Side-chain changes in a minibinder against BCL2 like 15

The target is BCL2 like 15, from Unidentata.

Target sequence: MNNSMTFEEQTEQIVEALFTNLCLKKQLFEETDRCLELQSEKKVYEQGSASGFNPAHIARTLQSLGDQYNIEIESHVQAVIAEESIRKIKKFGEVAESLSRNWISQTPGLEPERAFLAAAVKLFVKFMKKTDGDRSQINILTETINGNPEVRGYIERQGGWGNL

Starting binder sequence: SAHMRMMTREISTAIALYKLTIRYIRRGEYERARRVFEILYPLFERLEREAGPNFEEILRELRARVEAARRKLEERLRAQQ

In silico complex, binder last:
Amino acid sequence: MNNSMTFEEQTEQIVEALFTNLCLKKQLFEETDRCLELQSEKKVYEQGSASGFNPAHIARTLQSLGDQYNIEIESHVQAVIAEESIRKIKKFGEVAESLSRNWISQTPGLEPERAFLAAAVKLFVKFMKKTDGDRSQINILTETINGNPEVRGYIERQGGWGNL
Amino acid sequence: SAHMRMMTREISTAIALYKLTIRYIRRGEYERARRVFEILYPLFERLEREAGPNFEEILRELRARVEAARRKLEERLRAQQ
């Protein structure tokens, strides 16, 4: 299958899948689990490996990468929340860069572009949870990724998002 | 895309119907739960066929819950015979 989507369109679909699944999971698991019996459920996450472009799988991969950076980012999220709307995307990018730099300094061999992607996703997921975020806010992540030419080059060198 | 937004809305509706079913089961209102479940189950089956890979994970999670609710309702309604 020939790739007919631009990098920016692929980013949009990845972020859309991330946002949609966060919202649906929140809807499914919130309140019901608190009202039901206690659970000792082991969650087995399947690695769905579809060749080609699978936005939901790519989003999960990025979340998993961010989970490897196990630090508290509450103050970072609050800094983004506190920023004025017109400056929020720029602030988000600056905070994501700062987090990724800190992560790189602690992790020998971690590629800067991977660190930035994972930090941006981690920041976005927490930001969405804290702000009860809606669709109008997905541009904060989409524009941050698309505005970083090093990320585009990295993904192209990998042979596409699917090789991440 | 329009398809993704439409499927998101329909899956959200299925989740709401599931939660309503569970609320009725929890209250012991099994006939009401059955009536809601009769709307939920065909919708859910259609969504599994039509939604596509972007929703695979959430539909898998919902599938487990829908089947558990089905078994609970069948058990409770049978006991009322």
């Amino acid at each position: 299958m020939n790739n007919s989507m631009t990098f920016e369109e692929q980013t949009e679909q990845i972020v859309e899948a991330l946002f949609t699944n966060l919202c649906l999971k929140k809807q499914l698991f919130e309140e019901t689990d608190r009202c039901l019996e206690l659970q000792s459920e082991k969650k087995v996450y399947e690695q769905g490996s579809a060749s080609g472009f699978n936005p939901a799988h790519i989003a999960r991969t990025l979340q998993s990468l961010g989970d490897q950076y196990n630090i508290e980012i509450e103050s970072h999220v609050q800094a983004v929340i506190a920023e004025e709307s017109i400056r929020k995307i720029k602030k988000f990018g600056e905070v994501a860069e700062s987090l990724s730099r800190n992560w790189i300094s602690q992790t020998p061999g971690l590629e800067p572009e991977r660190a930035f992607l994972a930090a941006a996703v981690k920041l976005f997921v927490k930001f969405m949870k804290k702000t009860d975020g809606d669709r109008s806010q997905i541009n904060i992540l989409t524009e941050t990724i698309n505005g970083n030419p090093e990320v585009r080059g990295y993904i192209e060198r990998q042979g596409g998002w699917g090789n991440l | 895309s329009a398809h993704m937004r439409m499927m998101t809305r329909e899956i959200s509706t299925a989740i709401a119907l599931y939660k309503l079913t569970i609320r009725y089961i929890r209250r012991g209102e099994y006939e009401r739960a059955r009536r809601v479940f009769e709307i939920l189950y065909p919708l859910f089956e259609r969504l599994e066929r039509e939604a596509g890979p972007n929703f695979e994970e959430i539909l898998r999670e919902l599938r487990a819950r829908v089947e558990a609710a089905r078994r609970k309702l069948e058990e409770r309604l049978r006991a009322q015979q």

Nothing here is measured in a laboratory: the structures are computed, and each effect is judged from a prediction of the interface.

The first round changes methionine 4 to alanine, and the variant looks like a worse binder than the starting design in the prediction. Met4, early in the binder's first helix, lies against the target's Ala17 and Thr20. Alanine keeps no lasting contact, and the binder shifts on the target, suggesting that the long side chain anchors this end of the helix. Methionine stays.

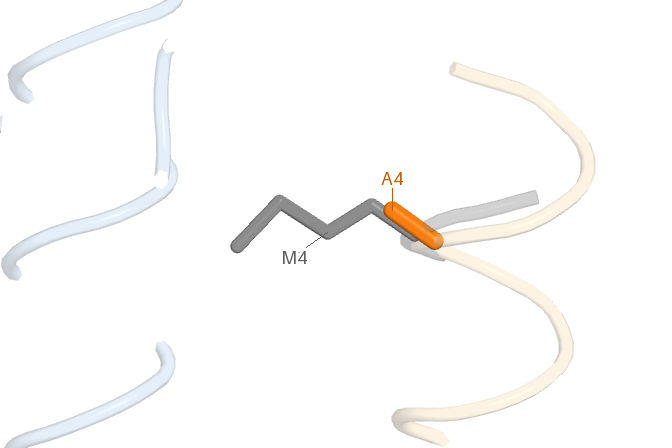
Methionine 4 to alanine, with the old binder overlaid on the new pose; close-ups show the old side chain in gray, the new in orange and target residues in blue, though none is near enough here. Here and below, any dashes link polar atoms that lie close in one sampled model; a bond that most other predictions lack is treated as absent in the text.

Next comes serine 12 to glutamine, with predicted binding on par with the current lead, still the starting design. In the same helix, Ser12 hydrogen-bonds to the target's Gln27 through both backbone and side chain. Glutamine keeps the backbone bond and rests against Gln27 instead, apparently an even exchange. Serine is retained.

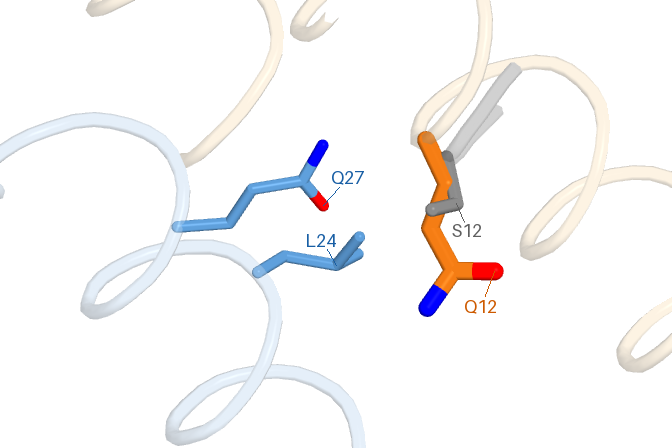
Serine 12 to glutamine, beside target Leu24 and Gln27.

According to the model, leucine 62 to methionine probably raises affinity. Leu62, in the binder's third helix, only grazes the target's Leu28, whereas methionine settles against it. The longer, more flexible side chain seems to close a gap between nonpolar surfaces. This variant becomes the current lead.

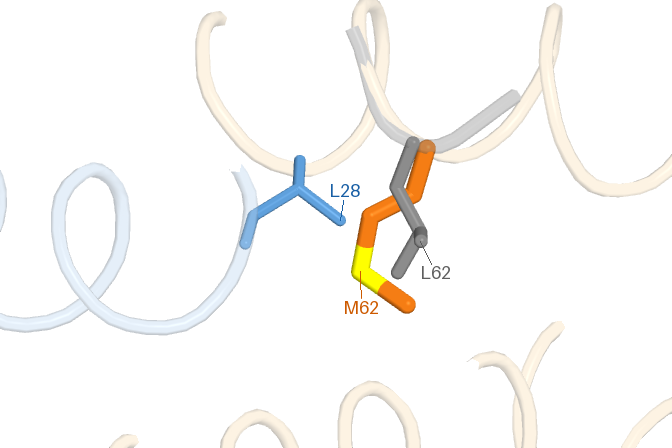
Leucine 62 to methionine, beside target Leu28.

Changing asparagine 54 to valine is expected to weaken binding. From the loop before the third helix, the binder's Asn54 hydrogen-bonds to the backbone of the target's Ala56, while its own backbone bonds to target Asn21. Valine keeps the latter bond and touches target Ala17 and Pro55, but has no polar group to offer Ala56. The binder's Met4 also loses its contacts. The new nonpolar contact apparently cannot cover these losses, and the change is dropped.

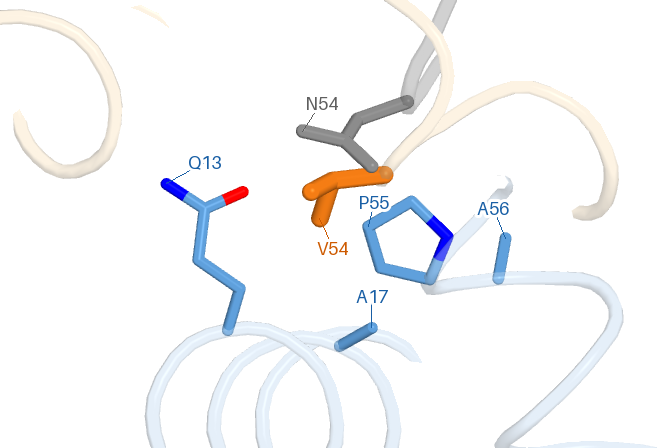
Asparagine 54 to valine, with target Gln13, Ala17, Pro55 and Ala56.

The tyrosine 18 to leucine variant looks, in the model, like a better binder than the current lead. This first-helix position trades contact with the target's Leu28 for contact with Thr32. The binder's Arg65 now also meets Thr32 and hydrogen-bonds to it, although binder Phe55 leaves target Thr20. Removing the bulky ring may let the helices sit more snugly around Thr32. Leucine is carried forward.

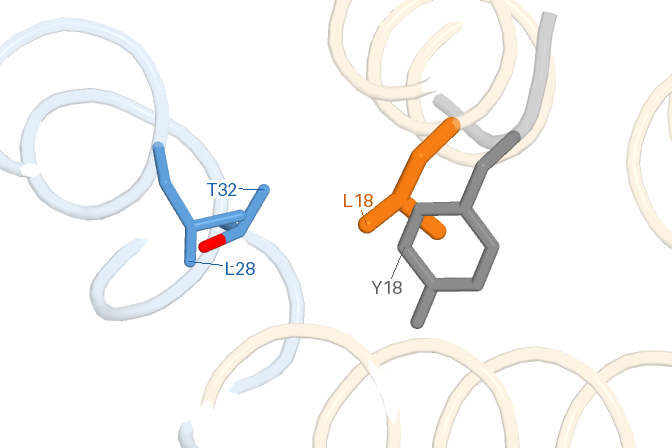
Tyrosine 18 to leucine, with target Leu28 and Thr32.

With arginine 65 changed to serine, predicted binding is far poorer. Reaching from the third helix, Arg65 lies along the target's Leu28, Phe29, Thr32, Leu36 and Leu38, hydrogen-bonds to Thr32 and forms a salt bridge with Asp33. Serine preserves none of this, and the binder's Leu18 and Ile22 lose contacts too. Arginine probably suits the site because its hydrocarbon stem covers nonpolar residues while its charged tip finds polar partners. It stays.

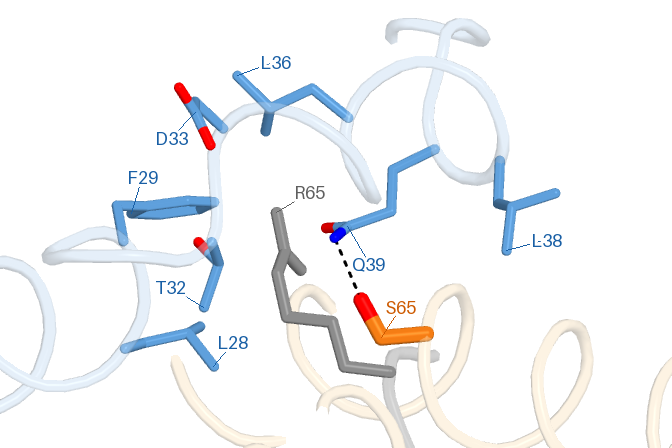
Arginine 65 to serine, among target Leu28, Phe29, Thr32, Asp33, Leu36 and Leu38.

The model suggests that glutamate 61 to leucine increases affinity. Glu61, a helical turn before Arg65, leans on the target's Phe29. Leucine keeps that contact and adds target Lys25. A nonpolar side chain is plausibly a better neighbor for an aromatic ring and a lysine's stem than a carboxylate, which is costly to shield from water. The change joins the current lead.

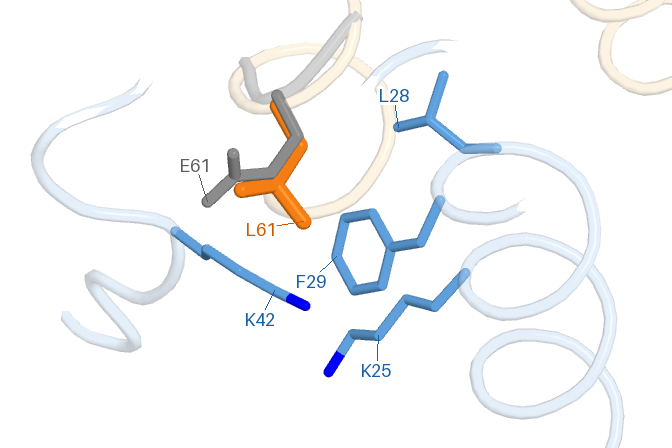
Glutamate 61 to leucine, with target Lys25, Leu28, Phe29 and Lys42.

The expectation for alanine 16 to serine is that binding remains about the same. Ala16, in the first helix, merely brushes the target's Gln27. Serine hydrogen-bonds to it, and the binder's Arg65 gains a salt bridge with target Glu41. Such polar pairings may do little more than replace bonds to water. Alanine is kept.

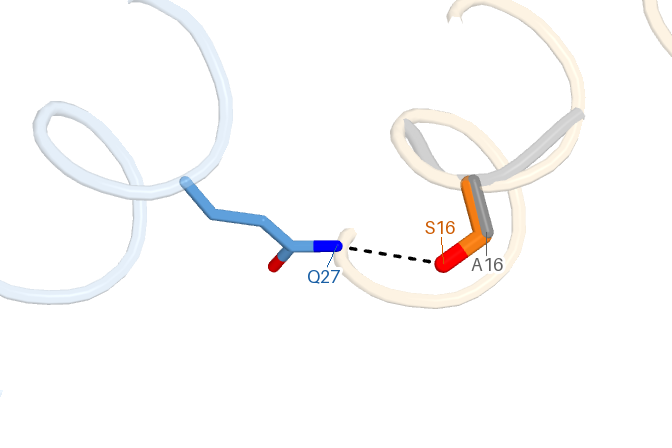
Alanine 16 to serine, beside target Gln27.

The phenylalanine 44 to leucine variant appears neither better nor worse in predicted binding. Neither side chain, in the binder's second helix, makes lasting contact with the target, which may explain the indifference. The binder's Ser12 and Lys19 lose some contact with target Gln27, without evident cost. The current lead stands.

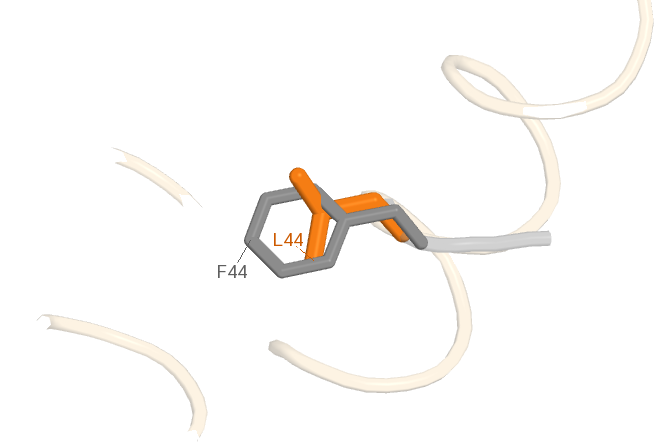
Phenylalanine 44 to leucine, with no target residue near enough to draw.

For asparagine 54 to serine, the prediction is a poorer binder than the current lead. Serine only skims the target's Ala56 and the target's own Asn54, losing the hydrogen bonds to Asn21 and Ala56. As with valine, the binder's Met4 comes away from target Ala17 and Thr20. Together, the substitutions suggest that this loop position needs both polarity and sufficient reach. Asparagine remains.

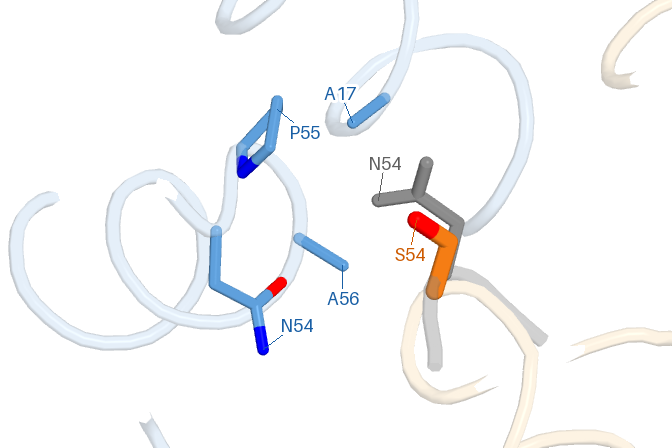
Asparagine 54 to serine, with target Ala17, Asn54, Pro55 and Ala56.

By the model's estimate, isoleucine 22 to methionine probably lowers affinity. Ile22, late in the first helix, nestles against the target's Thr32, Cys35 and Leu36, while methionine retains only Leu36. The binder's Leu18 also leaves Thr32, and binder Lys19 loses its salt bridge with target Glu30. A compact, branched side chain seems to fit this patch better, and isoleucine is kept.

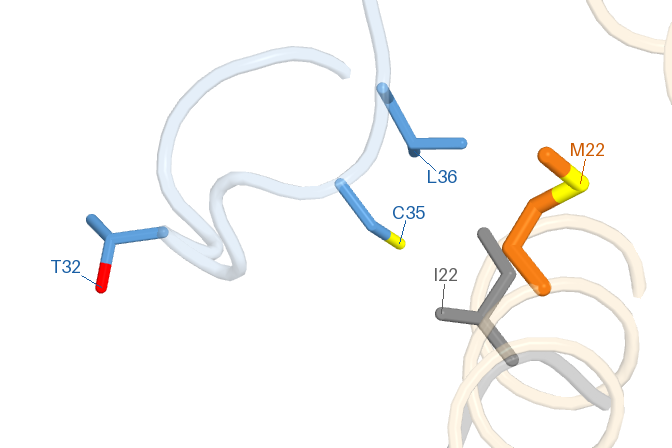
Isoleucine 22 to methionine, with target Thr32, Cys35 and Leu36.

Changing the binder's arginine 60 to glutamine is expected to leave binding essentially unchanged. This third-helix arginine makes only glancing contact with Val44 and Tyr45 in a target loop. Glutamine rests against Tyr45, but the position seems too peripheral for that to matter. The change is set aside.

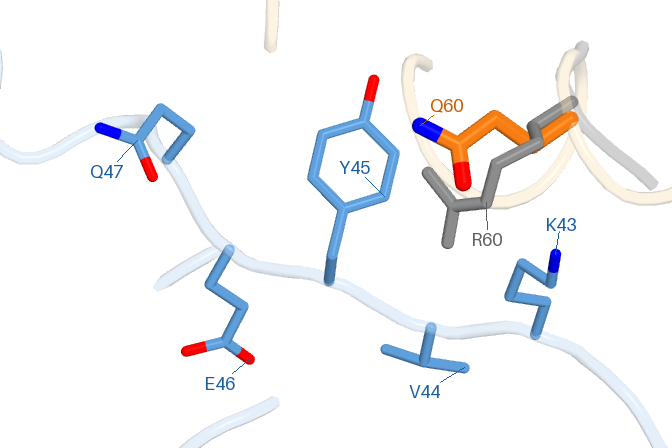
Arginine 60 to glutamine, near target Lys43, Val44, Tyr45, Glu46 and Gln47.

In the prediction, the isoleucine 11 to phenylalanine variant looks level with the current lead. Both side chains reach from the first helix to the target's Leu24. With the ring present, binder Phe55 regains target Thr20, but binder Thr8 leaves Leu24 and binder Ser12 loses its backbone bond to target Gln27. The gains and losses may cancel. Isoleucine stays.

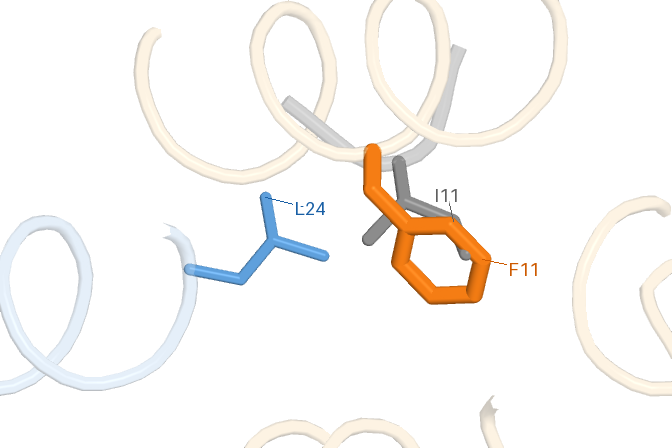
Isoleucine 11 to phenylalanine, beside target Leu24.

With lysine 19 changed to asparagine, modelled binding is likely on par with the current lead. Asparagine, in the first helix, preserves lysine's hydrogen bond to the backbone of target Gln27 and its contact with Glu31, but gives up the salt bridge to Glu30. The binder's Leu18 and Ile22 leave target Thr32, while Ile22 and Arg23 gain contact with Glu31 and binder Ile25 meets target Leu36. This redistribution may offset the losses. Lysine is retained.

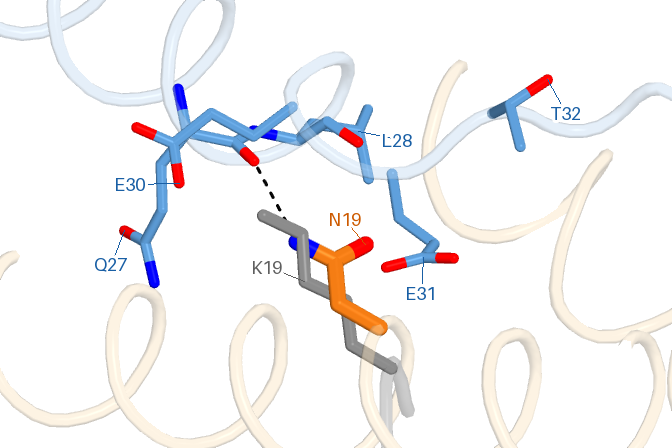
Lysine 19 to asparagine, with target Gln27, Leu28, Glu30, Glu31 and Thr32.

The model indicates that arginine 26 to aspartate probably does not alter affinity. Arg26, near the end of the first helix, sits close to the target's similarly charged Arg34. Aspartate removes that pairing and touches target Cys35, but forms no salt bridge. Water may already screen the repulsion at this edge. The change is not adopted.

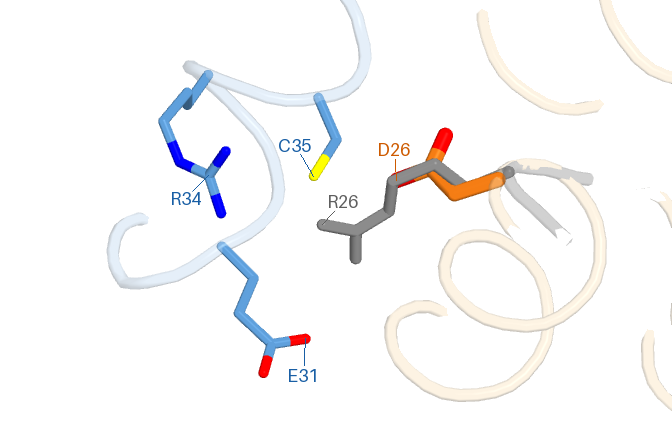
Arginine 26 to aspartate, with target Glu31, Arg34 and Cys35.

The best design overall combines leucine 62 to methionine, tyrosine 18 to leucine and glutamate 61 to leucine. Its interface is modelled with confidence, and it is predicted to bind far better than the starting design.

Final binder sequence: SAHMRMMTREISTAIALLKLTIRYIRRGEYERARRVFEILYPLFERLEREAGPNFEEILRLMRARVEAARRKLEERLRAQQ

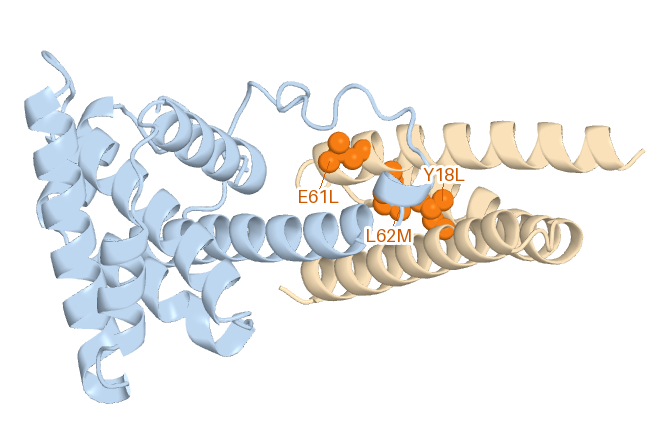
The final complex, with the target in pale blue, the binder in pale orange and side chains that differ from the start as orange spheres.

The predictions favor a binder that covers the target's helical face from Ala17 through Leu36 with well-fitted nonpolar side chains. On the binder, that means methionine at 62 against target Leu28, leucine at 61 against Lys25 and Phe29, leucine at 18 against Thr32, isoleucine at 22 against Thr32, Cys35 and Leu36, and methionine at 4 against Ala17 and Thr20. Binder Ile11, Ile15, Phe55 and Ile58 surround target Leu24, though of these only position 11 is varied, and it also accepts phenylalanine.

The favored polar anchors are binder Arg65, spanning the nonpolar patch to reach target Thr32 and Asp33, and binder Asn54, bonding to the backbone of target Ala56. The predictions argue against shortening the side chains at binder positions 4 and, above all, 65, against valine or serine at 54, and against methionine at 22. They give little reward for adjusting hydrogen bonds around target Gln27 or charges at the rim.